# Substitutions in a minibinder against a CHY zinc finger protein

The target is a CHY zinc finger protein from Lactobacillales.

Target sequence: MSINYVQQIYGTQLDEAGRCCHYQKEEDVVALKCGRCQTYYACFKCHDEWETHHFHAIDRADLAPVMCGACHQTLSYEQYQTQRCPYCAHAFNPGCSLHHEIYFK

Starting binder sequence: QLPPQMQHFLSKFEPEEADLRERVRAIVAAQQALLGSQGAVNWFRENMLGEVKAELRRRRAARRAAQQHQ

Computed backbone of the complex, before any changes:
């Protein structure tokens, strides 16, 4: 069954909110768009496991660099930086900042 | 009807790689009949994904080298 008009989040062993086997806290619902292939992955480890290239940091000015897996709404970088989804109010994991340089340039 | 992760992976194959793509498709479909959708993806990840990625990289590097020679 295809999901019509909803961008797909990819990754390993995803739950309904896009949490992967690598990051499973309640707040680990943010999917990241790769700057090279423009595909949303649950994390850079999921991306690098499945793709033949490494995750490319995306321009912060991209229109939709992240997606909230809880509600599948895309976010700007500025919205993501508030650490909460502006649409469904789901909290994001502040520890993701440890990987900021992987995801954003 | 392969799982979305496998459909996405196979969609990235180039036309010159169709022989490998169809072999992977067939193998995953067979595993899906035995293990279900999630089981087949996990099996492929653990048992074949690394080797398939390495072969894709090798073929693509060889094509790039041939193009630069011309």
């Amino acid at each position: 069954m295809s999901i019509n008009y909803v961008q797909q989040i990819y990754g390993t062993q995803l739950d309904e909110a896009g949490r992967c086997c690598h990051y499973q806290k309640e707040e680990d619902v943010v999917a990241l768009k790769c700057g090279r292939c423009q595909t949303y992955y649950a994390c850079f480890k999921c991306h690098d496991e499945w793709e033949t290239h490494h995750f490319h940091a995306i321009d912060r000015a991209d229109l939709a660099p992240v997606m909230c897996g809880a509600c599948h709404q895309t976010l700007s970088y500025e919205q993501y930086q508030t650490q909460r989804c502006p649409y469904c109010a789901h909290a994001f994991n502040p520890g993701c900042s440890l990987h900021h340089e992987i995801y954003f340039k | 009807q392969l799982p979305p992760q496998m459909q996405h992976f196979l969609s990235k194959f180039e036309p010159e790689e169709a022989d490998l793509r169809e072999r992977v498709r067939a193998i995953v479909a067979a595993q899906q009949a035995l293990l279900g959708s999630q089981g087949a993806v996990n099996w492929f990840r653990e048992n074949m994904l690394g080797e398939v990625k390495a072969e894709l990289r090798r073929r693509r590097a060889a094509r790039r080298a041939a193009q630069q020679h011309q």

All structures and binding outcomes described here are computed predictions, not measurements.

1. L49N changes a leucine in the binder's third helix that packs against target E49 and W50. The modelled interaction gets weaker, and no reliable pose emerges. A polar amide is probably a poor substitute for a hydrocarbon beside the tryptophan ring.

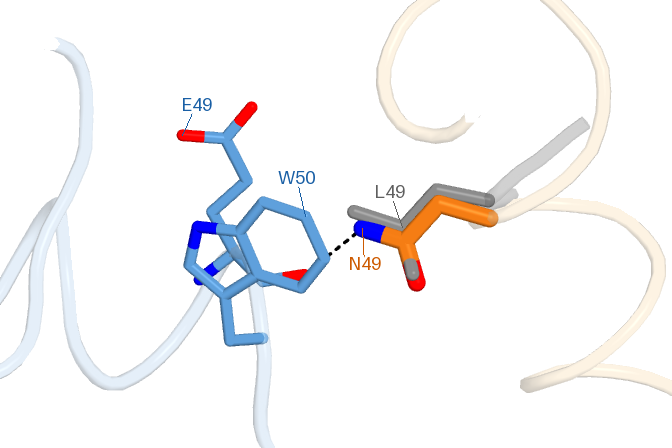
L49N near target E49 and W50, with the old side chain gray, the new one orange and target residues blue. Dashes in these pictures mark polar contacts in a single prediction; the text goes by what most predictions agree on, which may be fewer bonds.

2. R45P replaces a third-helix arginine that lies against target T12 and forms a salt bridge with E49. This variant is predicted to bind much more weakly, and its placement is uncertain. Proline cannot supply the bridge and, lacking a backbone NH, may also distort the helix.

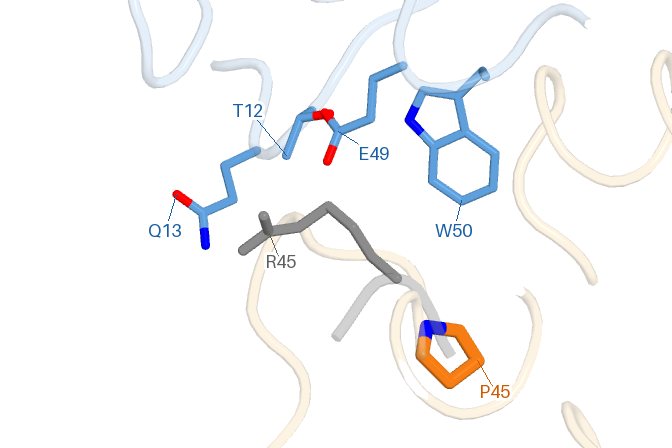
R45P laid onto the earlier design's pose, with target T12, Q13, E49 and W50.

3. K53R alters a third-helix lysine that hydrogen-bonds to the backbone of target D48, E49 and E51 and touches W50 and T52. The modelled interaction gets far weaker, with no dependable pose. Charge is preserved, so shape likely matters: lysine's compact ammonium group may fit among backbone carbonyls where a flat guanidinium cannot.

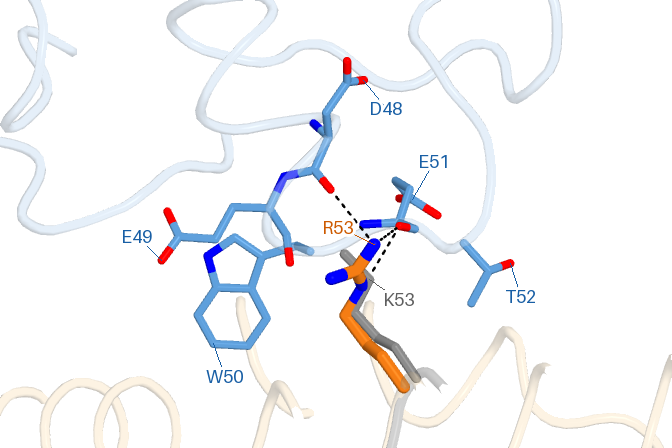
K53R with target D48, E49, W50, E51 and T52.

4. Q1H+K12D+R45S+K53P changes the binder's Q1, which has no lasting contact, the salt bridges from K12 and R45 to target E51 and E49, and the backbone-binding K53. Predicted binding is weaker and the pose unresolved. Removing positive charges that face an acidic patch is a plausible cause, though no substitution can be singled out.

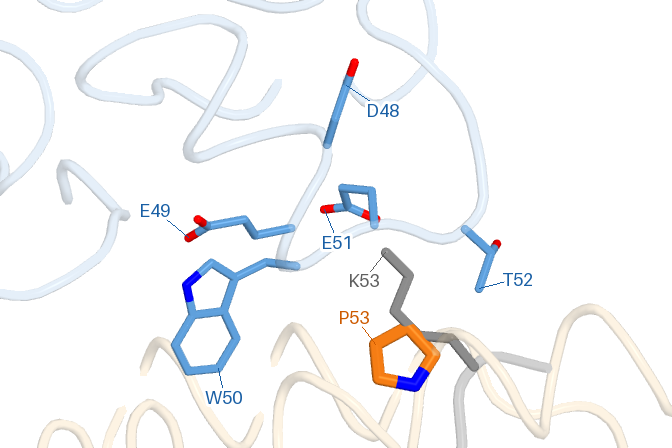
K53P with target D48, E49, W50, E51 and T52.

5. In F9L+R60P, the binder's first-helix F9 starts out against target W50, and third-helix R60 hydrogen-bonds to T52. The modelled interaction gets weaker. L9 only grazes W50, P60 makes no steady contact, and K53 stops packing on target E49. Binder P4 and Q5 gain contacts with target Q8 and Y41, but these apparently cannot offset the losses.

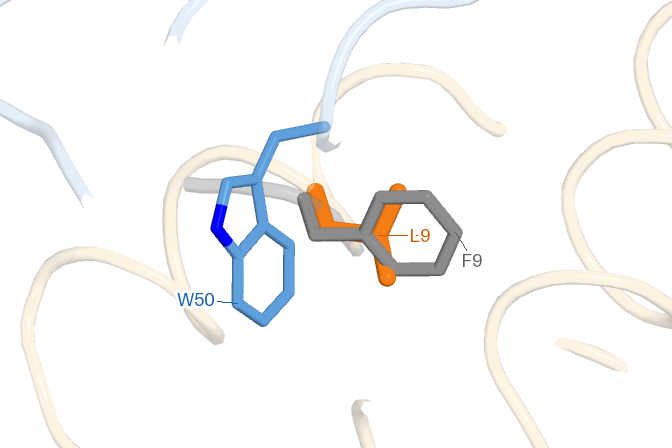
F9L beside target W50.

6. F44Y+K53E changes the binder's F44, which rests on target W50 from the third helix, and the backbone-binding K53. Much weaker binding is predicted, without a trustworthy pose. Glutamate cannot donate hydrogen bonds to carbonyls and would likely be repelled by the acidic patch. The effect of the tyrosine hydroxyl cannot be separated from this.

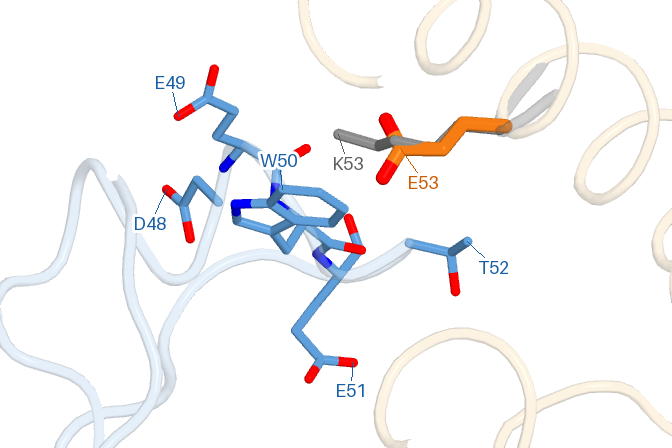
K53E laid onto the earlier design's pose, with target D48, E49, W50, E51 and T52.

7. H8T+K12H+F44M+L49D involves the first and third helices. Binder H8 touches target Y10 and T39 and shares E51 with K12, while F44 and L49 flank W50. The modelled interaction becomes far weaker, and the binder has no clear placement. Shortening the partners of E51 and putting a carboxylate beside target E49 and W50 could each contribute.

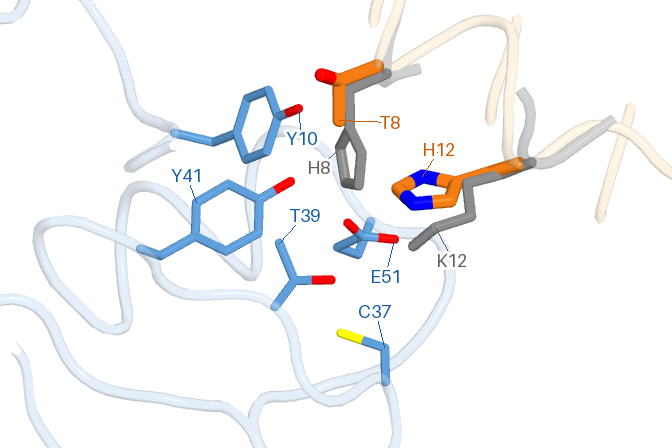
H8T+K12H laid onto the earlier design's pose, with target Y10, C37, T39, Y41 and E51.

8. K12D+F44M+L49A+L56A replaces the binder's salt-bridge partner for target E51, two residues against W50, and a leucine against T52. The variant is predicted to bind far more weakly and finds no convincing pose. D12 would set acid against acid, and the alanines probably leave gaps in the packing.

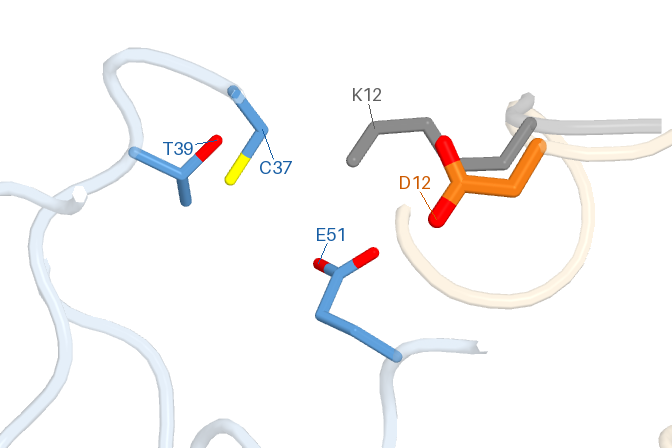
K12D laid onto the earlier design's pose, with target C37, T39 and E51.

9. Q5M changes a first-helix glutamine that packs on target Y10 and W50 and hydrogen-bonds to the G11 backbone. The modelled interaction gets stronger, and this becomes the best design so far. M5 gives up the hydrogen bond but packs on Y10, G11, Y41 and W50, while binder H8 gains a hydrogen bond to Y41. A flexible, nonpolar chain seems to suit these aromatic surroundings.

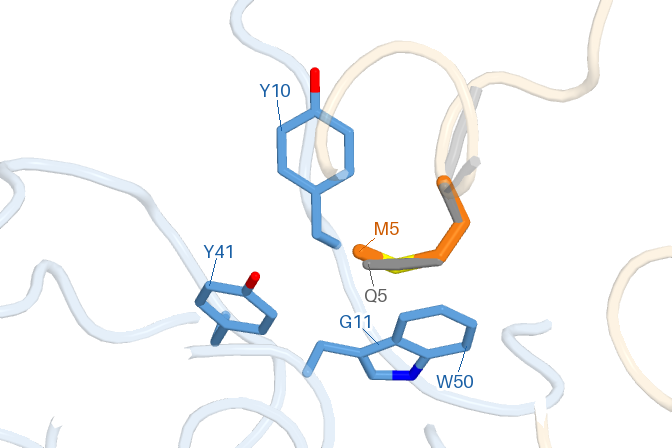
Q5M among target Y10, G11, Y41 and W50.

10. M5S+F9W+L49F+K53R, built on the Q5M design, changes three binder residues touching target W50, along with the backbone-binding lysine. Predicted binding becomes much weaker, and no firm pose results. K53R alone had a similar effect, so the result says little about the smaller residue at 5 or the larger ones at 9 and 49.

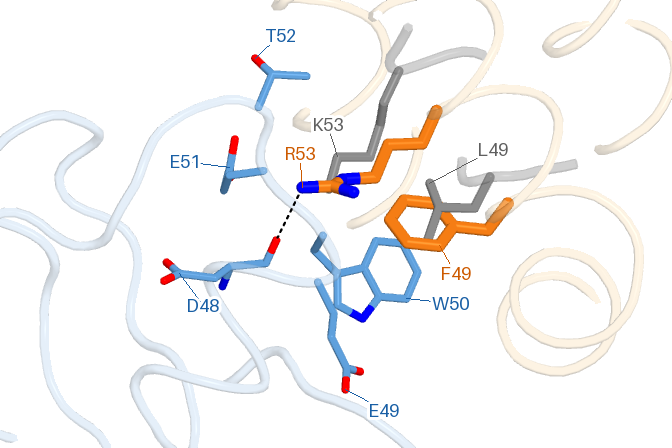
K53R+L49F with target D48, E49, W50, E51 and T52.

11. R21A+R57L changes the binder's second-helix R21, which has no steady target contact, and third-helix R57, which hydrogen-bonds to the T52 backbone. The variant is predicted to bind more tightly, and both substitutions are kept. A21 stays off the interface, while L57 packs on T52. Leucine may suit the threonine's methyl group, although an indirect effect of A21 remains possible.

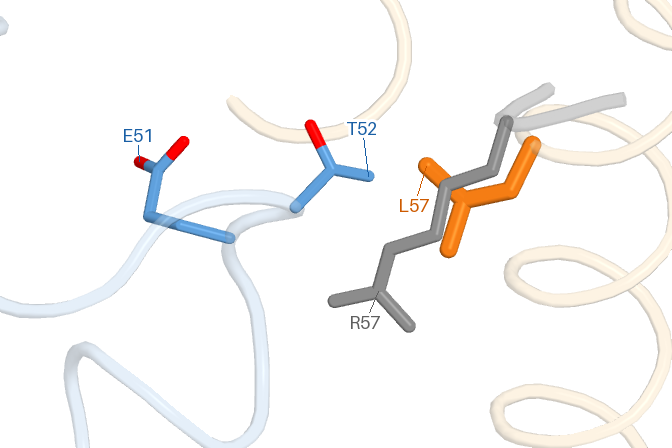
R57L near target E51 and T52.

12. K53V replaces the binder lysine that hydrogen-bonds to the backbone of target D48, E49 and E51. The modelled interaction gets weaker. Valine only brushes E49, E51 and T52, and binder R45 loses its packing on E49. Binder N42 and L56 pick up contacts with target Q13 and T52, but these seem not to replace the lysine's hydrogen bonds.

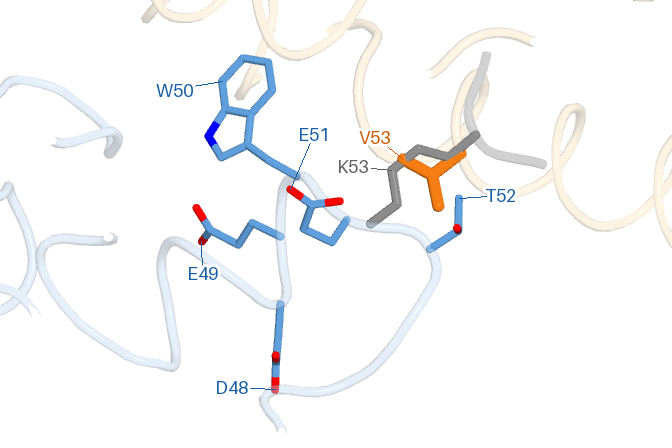
K53V with target D48, E49, W50, E51 and T52.

13. Q32M+R45H+E46K+G50P includes one interface residue, binder R45, which packs on target T12, E49 and W50 and forms a salt bridge with E49. Tighter binding is predicted, giving a new best design so far. H45 keeps that packing and hydrogen-bonds to E49, while binder L49 no longer touches E49. M32, K46 and P50 make no steady contacts, but may influence the binder's shape or charge, so histidine cannot take sole credit.

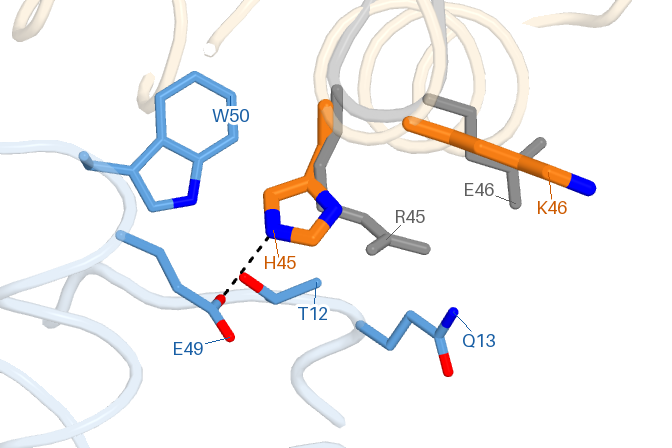
R45H+E46K near target T12, Q13, E49 and W50.

14. L49Y+R60H changes the binder leucine on target W50 and an arginine that now scarcely reaches T52. The modelled interaction gets much weaker, leaving the pose undetermined. Tyrosine may be too bulky for the space beside W50, though its effect is not isolated.

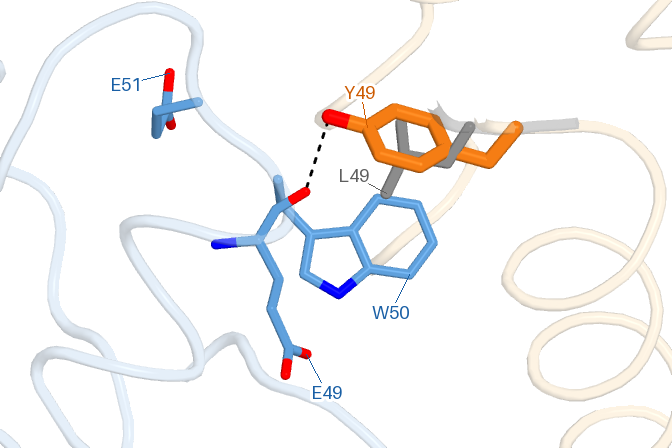
L49Y with target E49, W50 and E51.

15. L57F+R60E replaces the binder leucine packed on target T52 and the arginine at its fringe. This design is predicted to bind far more weakly. Neither new residue holds a contact with the target. The lost packing and an added negative charge facing an acidic target may both matter.

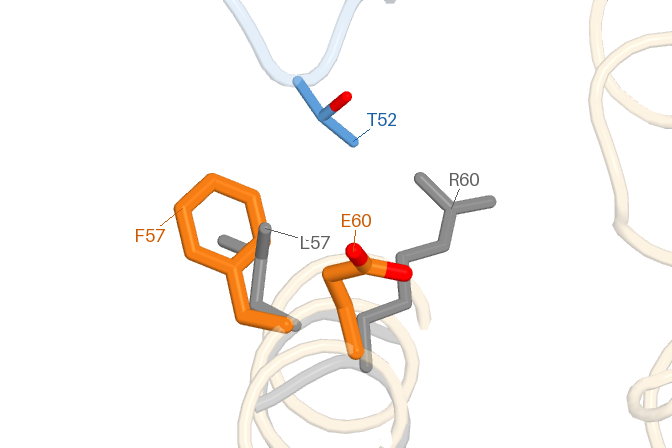
L57F+R60E near target T52.

16. N42R+H45R changes binder N42, which lies against target Q13, and H45, which packs on T12, E49 and W50 and hydrogen-bonds to E49. The modelled interaction becomes much weaker. R42 still touches Q13, and R45 restores the salt bridge and touches T12 and W50, though it does not pack on E49. These modest changes do not readily explain so large a drop.

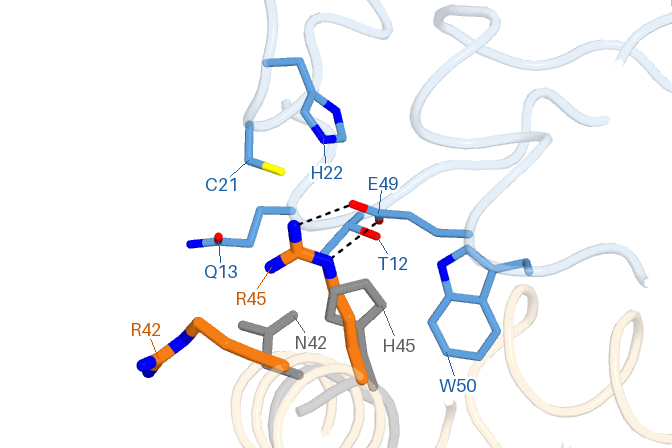
H45R+N42R with target T12, Q13, C21, H22, E49 and W50.

17. M6V+H45I changes the binder's first-helix M6, which rests on target W50, and the histidine spanning T12, E49 and W50. Far weaker binding is predicted. V6 still touches W50, and I45 packs on E49 and W50 but loses T12 and the hydrogen bond. Binder K53 gains T52, while M5, H8 and N42 lose their packing on target Y41, T39 and Q13, respectively. The β-branched side chains may shift how the helices sit.

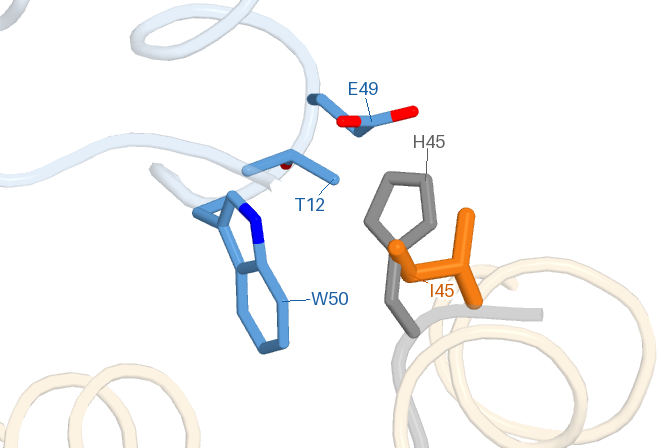
H45I with target T12, E49 and W50.

The best design overall is variant 13, carrying Q5M+R21A+Q32M+R45H+E46K+G50P+R57L. It is predicted to bind much more tightly than the starting design, with a confidently modelled interface.

Final binder sequence: QLPPMMQHFLSKFEPEEADLAERVRAIVAAQMALLGSQGAVNWFHKNMLPEVKAELLRRRAARRAAQQHQ

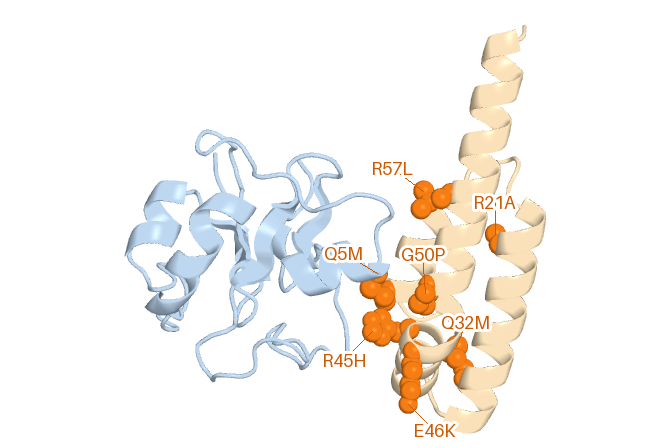
The final complex, with the target pale blue, the binder pale orange and side chains that differ from the start as orange spheres.

The predictions favor a nonpolar cradle around target W50, formed by binder M5, M6, F9, V41, F44 and L49. Methionine at 5 improves on glutamine and also reaches target Y41. Leucine is preferred at 49, where every variant with a polar, smaller or aromatic replacement fares worse, although only asparagine is tested alone.

Along the target's acidic stretch, the predictions favor well-fitted hydrogen-bond donors: lysine at binder position 53 for the backbone of D48, E49 and E51, and H8 and K12 for E51. Histidine at 45, which both packs on and bonds to target E49, and leucine at 57, against T52, belong to improved designs, though neither is tested alone. The changes to avoid are any replacement of K53, even by arginine, proline at 45 and, on less direct evidence, acidic residues facing target E49 and E51.